The starting design was a 70-residue minibinder modelled against an acyl-CoA thioesterase from a candidate division Zixibacteria bacterium.

Target sequence: MYELDINIKLHETDAAGVLFFGNYFKLAHDTYEQYMQSIGFDFRYIIDKASYLILIVHAESDFHKPVYVGDAVRVTMSVEKIRHTSFELVYYVSHKNSQQEGNHFQSLPEGEYNVATVKTVHVVVDKESGKPTSLPDQLKAELEKLIQPA

Starting binder: GDEPPVIVTVEPSRNKETGTPRVIVTIKYTKKPNAETAVFGWALITDALEDAADDLAELAAFFARLAREN

This is the structural model for those sequences.
């Protein structure tokens, strides 16, 4: 899995100091972008150099608990599924100051990763044709390292 | 029709197995995608979610239920 620790800022919350539900997707995006950069598939490279684009076509979030301004959260990303031209990512958002650190996330059922579960679906398309195309071999190999165990 | 190149739809829902409150976002590319639409796809998600939040009655009810659940 890939992890990112994030502090919730005031501008990300509503008037009550509660994280706006739309910003859970932004936490997921930031984690995805940092991961992709870490494996050599940063968005600048894709825009400027690659023969393909990676498009988001679906996102969803289940909301378990509210998050407040000043909270520290941990976003844990894994690969749920890899297809020929697409892949699916799952993100568990948990309160970083939870009482069980370390292996806490491995011991909890999915609905108990504290605050939210996000999923996204991405499709690789050929820049010239605009049609779905196979995942680049190196990208597929990196994503395979993040597949959740059965 | 004369649709925008990217259409984002936001839907409040529930996880059918657990009952957990859910938000679903669908992104449709109506024209041949390019680097701009790929970049804007994520930004348009943010804009669409902010627009959906302006329908406070539906979203307020959704989050009020979220806050009351055990």
């Amino acid at each position: 899995m890939y992890e990112l620790d994030i502090n919730i800022k005031l501008h990300e919350t509503d008037a009550a100091g509660v994280l706006f539900f739309g910003n859970y997707f932004k936490l997921a995006h930031d984690t995805y972008e940092q991961y992709m950069q870490s494996i050599g598939f940063d968005f600048r490279y894709i825009i400027d150099k690659a023969s393909y684009l990676i498009l988001i076509v679906h996102a969803e979030s289940d909301f378990h608990k509210p998050v407040y301004v000043g909270d520290a959260v941990r976003v844990t990303m894994s690969v749920e599924k890899i297809r020929h031209t697409s892949f699916e990512l799952v993100y568990y958002v948990s309160h970083k100051n939870s009482q069980q650190e370390g292996n806490h996330f491995q011991s909890l059922p999915e609905g108990e990763y504290n605050v939210a579960t996000v999923k996204t679906v991405h499709v690789v398309v050929d820049k010239e044709s605009g049609k779905p195309t196979s995942l680049p071999d190196q990208l597929k190999a990196e994503l395979e390292k993040l597949i959740q165990p059965a | 029709g004369d649709e925008p190149p990217v259409i984002v739809t936001v839907e409040p829902s529930r996880n059918k197995e657990t009952g957990t409150p859910r938000v679903i976002v669908t992104i449709k590319y109506t024209k041949k995608p390019n680097a701009e639409t790929a970049v804007f796809g994520w930004a348009l998600i943010t804009d669409a979610l902010e627009d959906a939040a302006d329908d406070l009655a539906e979203l307020a009810a959704f989050f009020a239920r979220l806050a009351r659940e055990n």

The binder's second strand paired with the edge of a target sheet, its Pro21, Val23, Val25 and Ile27 making backbone hydrogen bonds to target Phe63, Ser61, Ala59 and Val57. Its helix ran alongside, setting Trp42 against target His29, Tyr32, Ile56 and His122, and Leu49 against target Phe20, Phe21, Gly22 and Phe25. Every structure and verdict here was computed, and no affinity was measured.

The first candidate, V23I+I24V+A64L, was predicted to be harmless. Ile23, slightly larger than valine, kept the same contacts with target Phe21, Phe25 and Phe63. Binder position 24 only grazed the target with either side chain, and position 64 stayed clear. The starting design remained the running best.

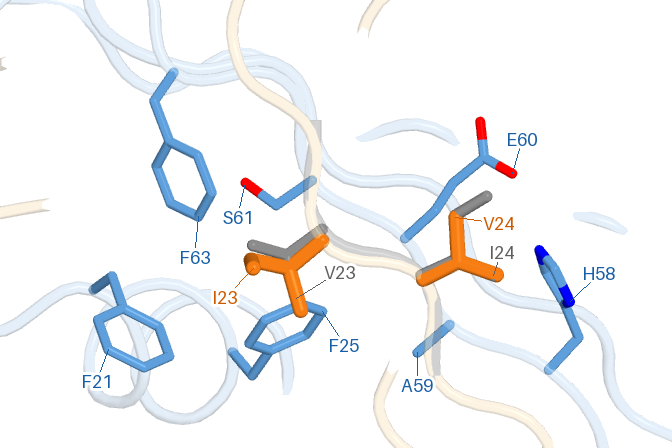
V23I and I24V near target Phe21, Phe25, Glu60 and Phe63, with old side chains in gray, new ones in orange and target residues in blue. These views use one predicted model apiece and draw its polar contacts as dashes; some don't hold up in repeat predictions, and the text doesn't count them.

T20E+W42Y+A53K left predicted binding about the same and was not kept. Binder Tyr42 lay against target Phe25 and His29, giving up the tryptophan's reach to Tyr32, Ile56 and His122. Binder Glu20 hydrogen-bonded to target His64, and Lys53 reached target Phe20, so gains may have offset losses.

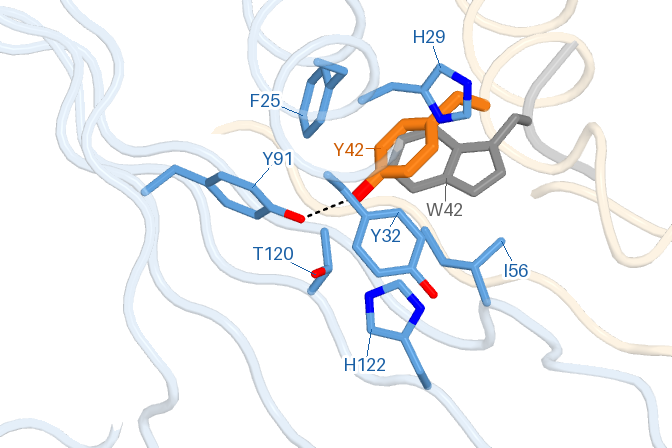
W42Y among target Phe25, His29, Tyr32, Ile56 and His122.

P21S+V25T+K32A was predicted to weaken binding greatly. The strand's backbone bonds survived at both changed positions, but Thr25, which has a hydroxyl where valine has a methyl, lost contact with target Phe25. In the binder's loop, Ala32 lost the lysine's hydrogen bond to the backbone of target Glu128. Either loss could have mattered.

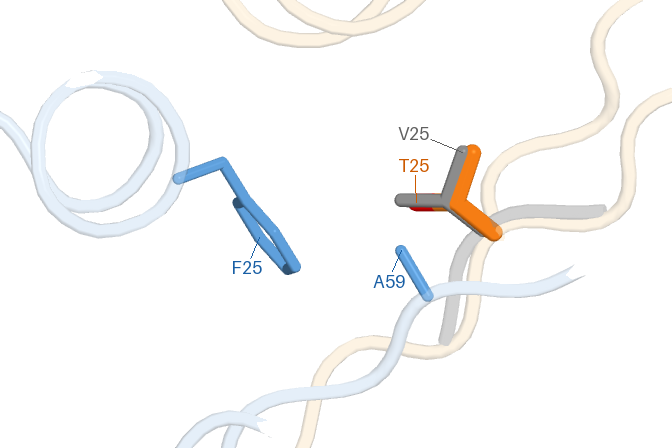
V25T beside target Phe25 and Ala59.

With V23L+A53R+A61R, predicted binding hardly moved. Leu23 still met target Phe25 and Phe63, though no longer Phe21. Binder Arg53 rested on target Phe20, which alanine had only brushed, and Arg61 found no lasting partner. The running best stood.

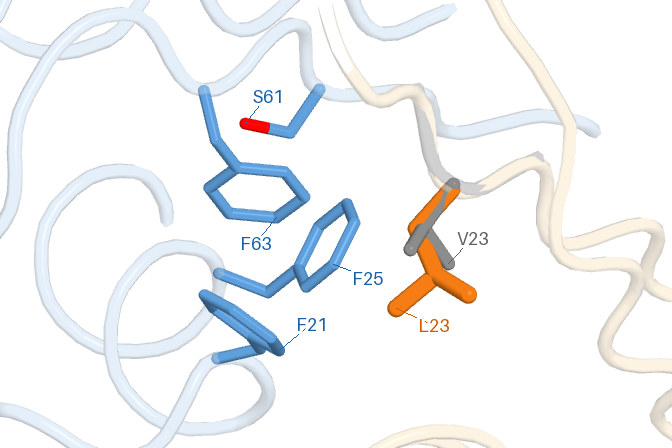
V23L with target Phe21, Phe25, Ser61 and Phe63.

V23N+P33L+A35W+A38L was predicted to be very harmful, and the binder could not be placed reliably. Asparagine brought a polar amide to a position that had faced target phenylalanines. The other changes enlarged small residues that had fitted against target Leu55, Ile47 and Leu53. Both polarity and crowding were plausible causes.

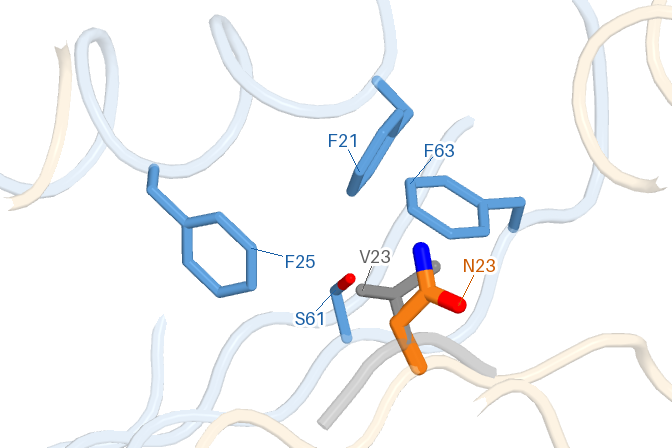
V23N with target Phe21, Phe25, Ser61 and Phe63.

A large loss of binding was also predicted for V23R+L49D+F62L. Arg23 kept its backbone bond to target Ser61 but lost target Phe25. Asp49 hydrogen-bonded to the backbone of target Asn23 while giving up the leucine's aromatic neighbours, and binder Leu62 no longer reached target Phe63. Placing charges against this oily surface probably cost more than the new bond returned.

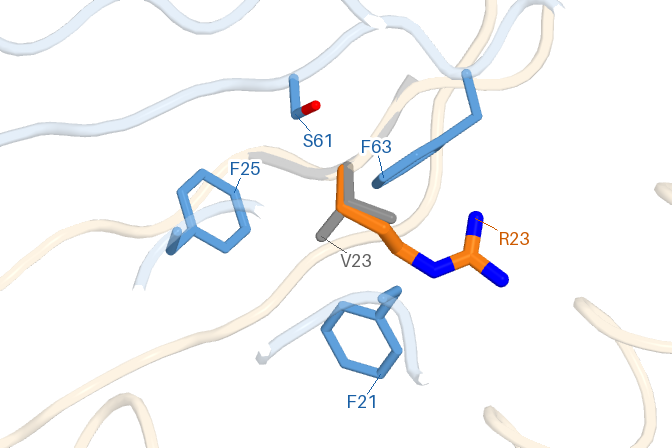
V23R with target Phe21, Phe25, Ser61 and Phe63.

T20N+R22Y+W42Y+F63I was predicted to weaken binding severely and gave no trustworthy complex. Tyrosine could not replace the salt bridges from binder Arg22 to target Glu60 and Asp62, and isoleucine removed a binder ring that had touched target Phe21. W42Y had been tolerated earlier, which pointed toward the other changes or the combination.

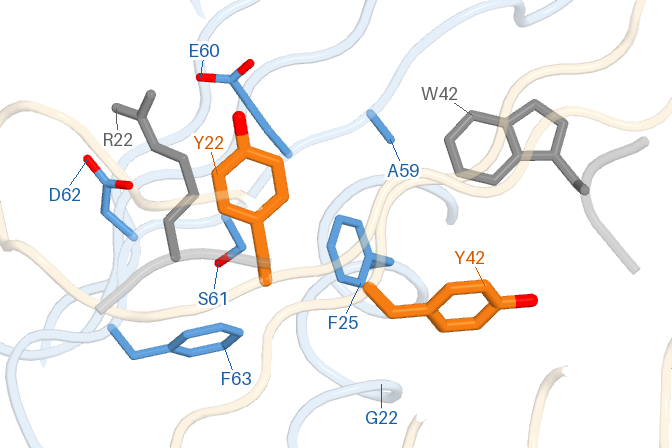
W42Y and R22Y laid onto the earlier design's pose, near target Phe25, Glu60, Asp62 and Phe63.

The changes W42F+L49V+L59M were predicted to be harmless, but were not carried forward. Binder Phe42 kept the tryptophan's partners and added target Thr120. Val49 let go of target Phe20 but held Phe21, Gly22 and Phe25, while Met59 touched target Phe21 as leucine had. Each position stayed hydrophobic, which probably explained the tolerance.

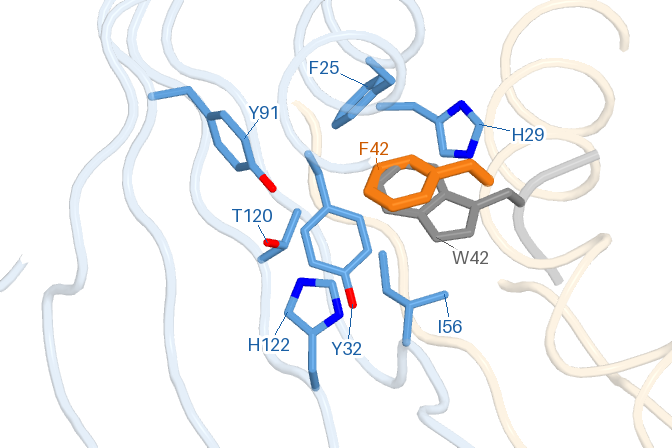
W42F among target His29, Tyr32, Ile56, Thr120 and His122.

R22M+N34D+F62Q+F63R was predicted to weaken binding. Met22 still lay across target Glu60 and Asp62 but had no charge to pair with them. On the binder's helix, Gln62 and Arg63 lost the phenylalanines' contacts with target Phe63 and Phe21, respectively, and Asp34 remained peripheral. The candidate thus gave up both ionic and aromatic contacts.

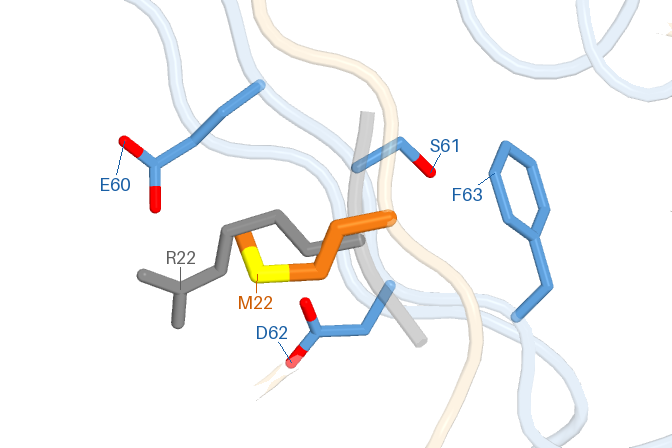
R22M beside target Glu60, Ser61 and Asp62.

For V23F+A38W+L66Y, the prediction was a steep loss of binding, with no dependable placement. Binder Val23 had sat among target phenylalanines and Ala38 against target Leu53, and large rings may have overfilled either space. Binder position 66 had only skimmed target His64, making it a less obvious suspect.

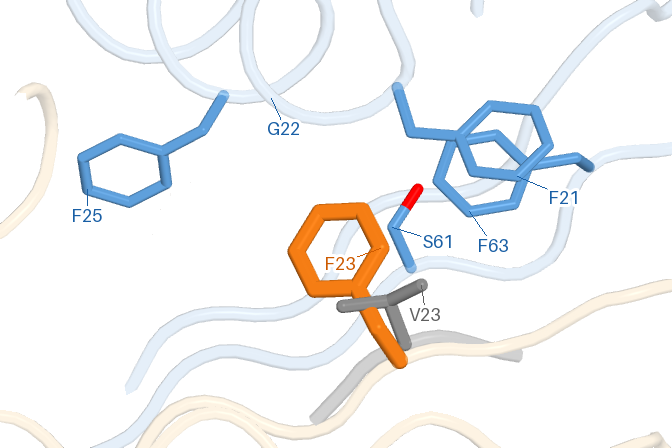
V23F with target Phe21, Gly22, Phe25 and Phe63.

R22D+L49M+F62I was predicted to be very harmful, again leaving the binder's position uncertain. Asp22 put a negative charge where arginine had paired with target Glu60 and Asp62, so repulsion was a likely contributor. The two helix changes stayed hydrophobic but altered shapes that had met target Phe21 and Phe63, and their share was unknown.

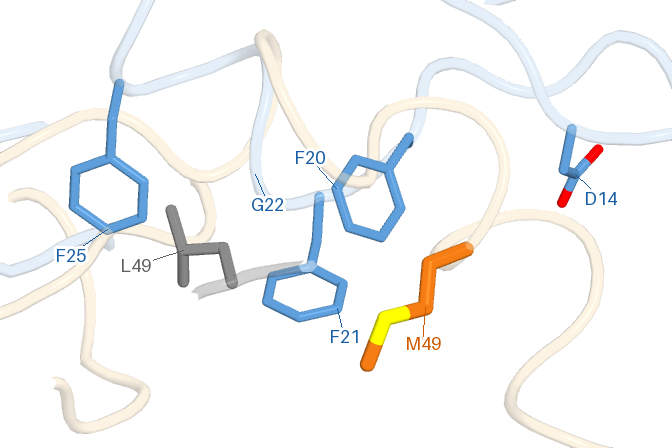
L49M laid onto the earlier design's pose, near target Phe20, Phe21, Gly22 and Phe25.

R22N+K32D+A38M+V39P was predicted to weaken binding sharply. Binder Met38 spread across target Phe43, Ile46, Leu53 and Leu55, and Pro39 still touched target Ile47. However, Asn22 traded salt bridges for neutral hydrogen bonds, and Asp32 lost hold of the target loop at Glu128. Proline may also have strained the helix by removing a backbone hydrogen-bond donor.

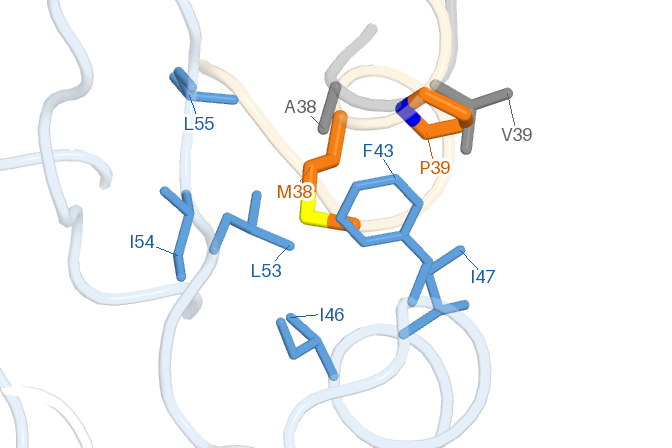
A38M and V39P with target Phe43, Ile46, Ile47, Leu53 and Leu55.

The candidate V25L+P33I+L49P+F62E was predicted to be strongly harmful and yielded no credible pose. Proline at position 49 could have disrupted the binder's helix just where it met target Phe21 and Phe25. The candidate also enlarged binder Val25, removed the rigid Pro33 beside target Leu55 and put a charge in place of binder Phe62, so no single cause could be assigned.

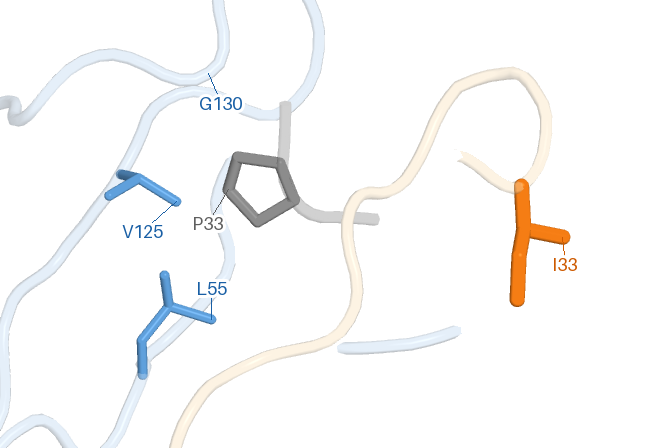
P33I laid onto the earlier design's pose, near target Leu55, Val125 and Gly130.

Predicted binding fell just as decisively with R22L+V25F+I27W+W42N, whose complex was too uncertain to read. Bulky rings replaced compact strand residues that had faced target Phe25 and Ile56. Leu22 could form no salt bridge, and the small, polar Asn42 probably could not fill the tryptophan's place beside target His29 and Tyr32.

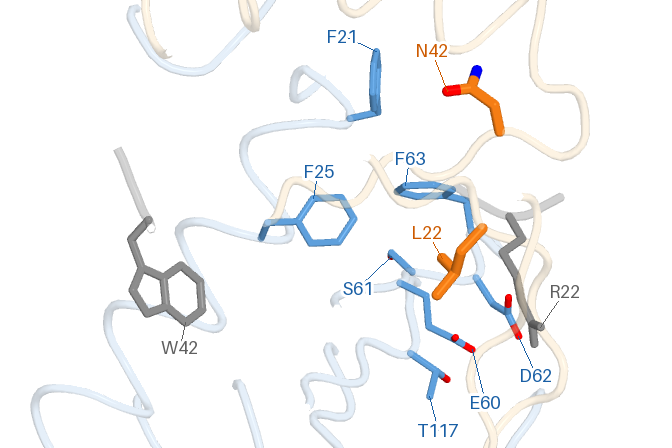
W42N and R22L laid onto the earlier design's pose, near target Phe21, Phe25, Glu60 and Asp62.

R22H+G41F+L49Y was predicted to be harmful. Binder Phe41 gained contact with target His29 and Ile56, but His22 offered target Asp62 a hydrogen bond in place of a salt bridge. Tyr49 bonded to the backbone of target Gly22 while losing Phe21 and Phe25. The new contacts apparently did not make up for the old, and the starting design was still the running best.

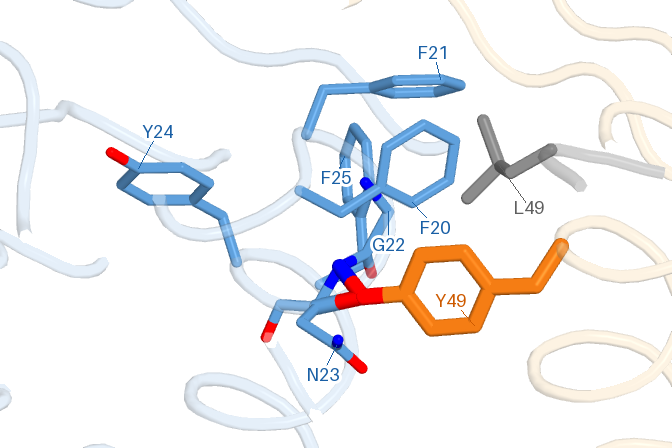
L49Y with target Phe20, Phe21, Gly22 and Phe25.

V23I+A35P+A53R+A60Q was predicted to strengthen binding and became the running best. Where binder Ala60 had made no lasting contact, Gln60 hydrogen-bonded to target Asp14 and the backbone of Leu19 and Phe21, while lying against Phe20 and Phe21. An amide suits such a site because it both donates and accepts hydrogen bonds.

Binder Pro35, at the start of the helix where proline is easily accommodated, touched target Leu53 instead of Ile47. Ile23 kept valine's partners, and Arg53 rested on target Phe20. Because V23I and A53R had each appeared in neutral candidates, Gln60 was an appealing explanation, but its effect was not isolated.

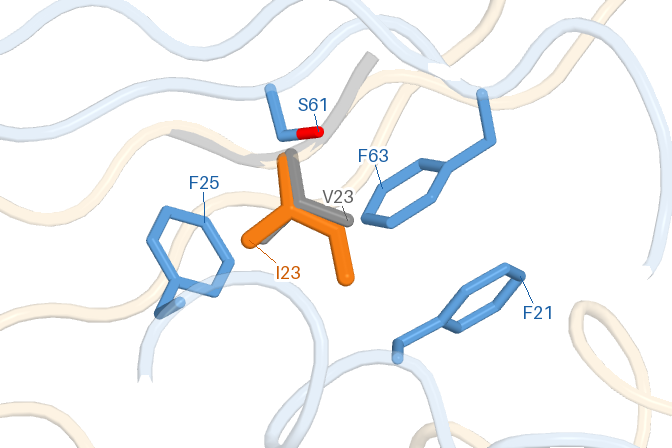
V23I with target Phe21, Phe25, Ser61 and Phe63.

Added to that design, I27L+N34T+L59M was predicted to be helpful and was carried forward as the new running best. Leu27 kept its contacts with target Ile56 and Val57, Thr34 only grazed target Leu53, and Met59 stayed on target Phe21. Elsewhere, binder Val25 regained target Phe25, while Arg22 lost its salt bridge to target Glu60. The contacts did not clearly explain the gain.

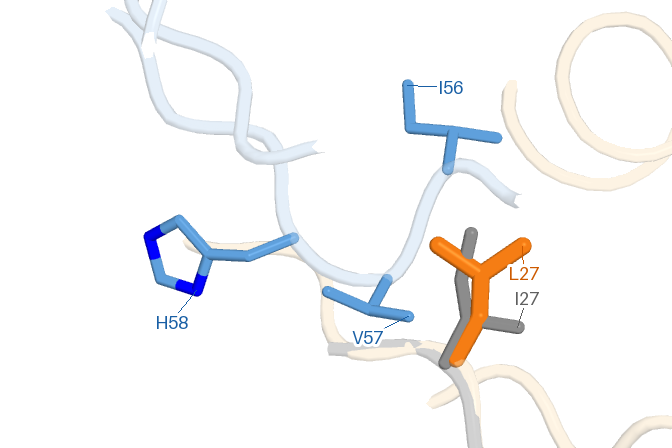
I27L beside target Ile56, Val57 and His58.

I23Q+L27M+Q60Y was predicted to weaken binding relative to that running best and was dropped. Gln23 and Met27 kept their predecessors' partners, although Gln23 put a polar group among target phenylalanines. Binder Tyr60 still touched target Phe20 and Phe21 but lost the glutamine's hydrogen bonds. The result fitted a role for those bonds, a preference for a hydrophobic position 23, or both.

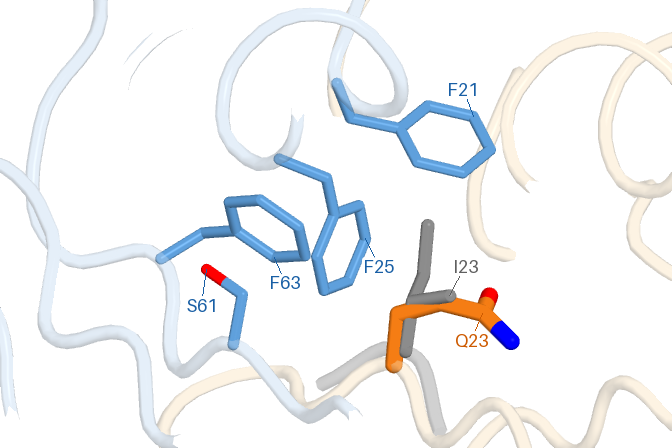
I23Q with target Phe21, Phe25, Ser61 and Phe63.

The best design overall carried V23I+I27L+N34T+A35P+A53R+L59M+A60Q. It was predicted to bind far better than the start, with a confidently modelled interface.

Final binder: GDEPPVIVTVEPSRNKETGTPRIIVTLKYTKKPTPETAVFGWALITDALEDARDDLAEMQAFFARLAREN

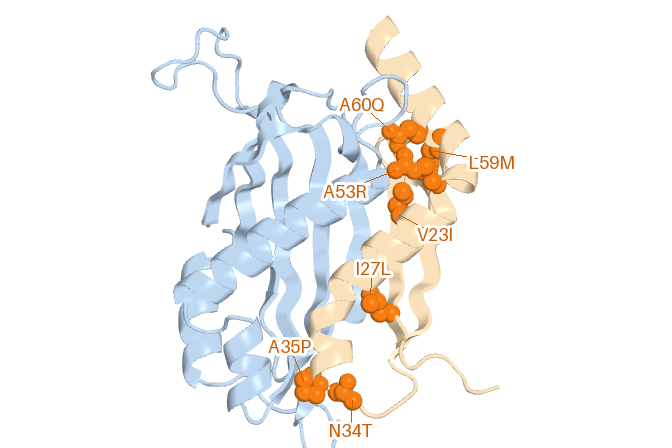
The whole final complex, with the target in pale blue, the binder in pale orange and the side chains that differ from the start as orange spheres.

Since changes always came in groups, the preferences at single positions remained inferences. The predictions favored a binder strand paired with the target's edge from Val57 to Phe63 and lined with medium-sized aliphatic side chains: isoleucine, valine or leucine at 23, valine at 25, and leucine or isoleucine at 27. They also favored Arg22 facing target Asp62 and Lys32 reaching the backbone of target Glu128, as every candidate that replaced either fared worse.

On the binder's helix, the predictions favored an aromatic residue at 42 beside target His29, and leucine or valine at 49 against target Gly22 and Phe25. The best design added Gln60 to hydrogen-bond with the target loop from Asp14 to Phe21, flanked by Arg53 on target Phe20 and by Met59 and the binder's Phe63 on target Phe21. It kept binder Phe62 and had compact residues at 33, 35 and 38 near target Leu53 and Leu55. The changes to avoid, judging by the predicted losses, were polar groups or bulky rings on the strand's hydrophobic face, an acid at 22 or 32, charge or tyrosine at 49, and proline beyond the helix's first turn.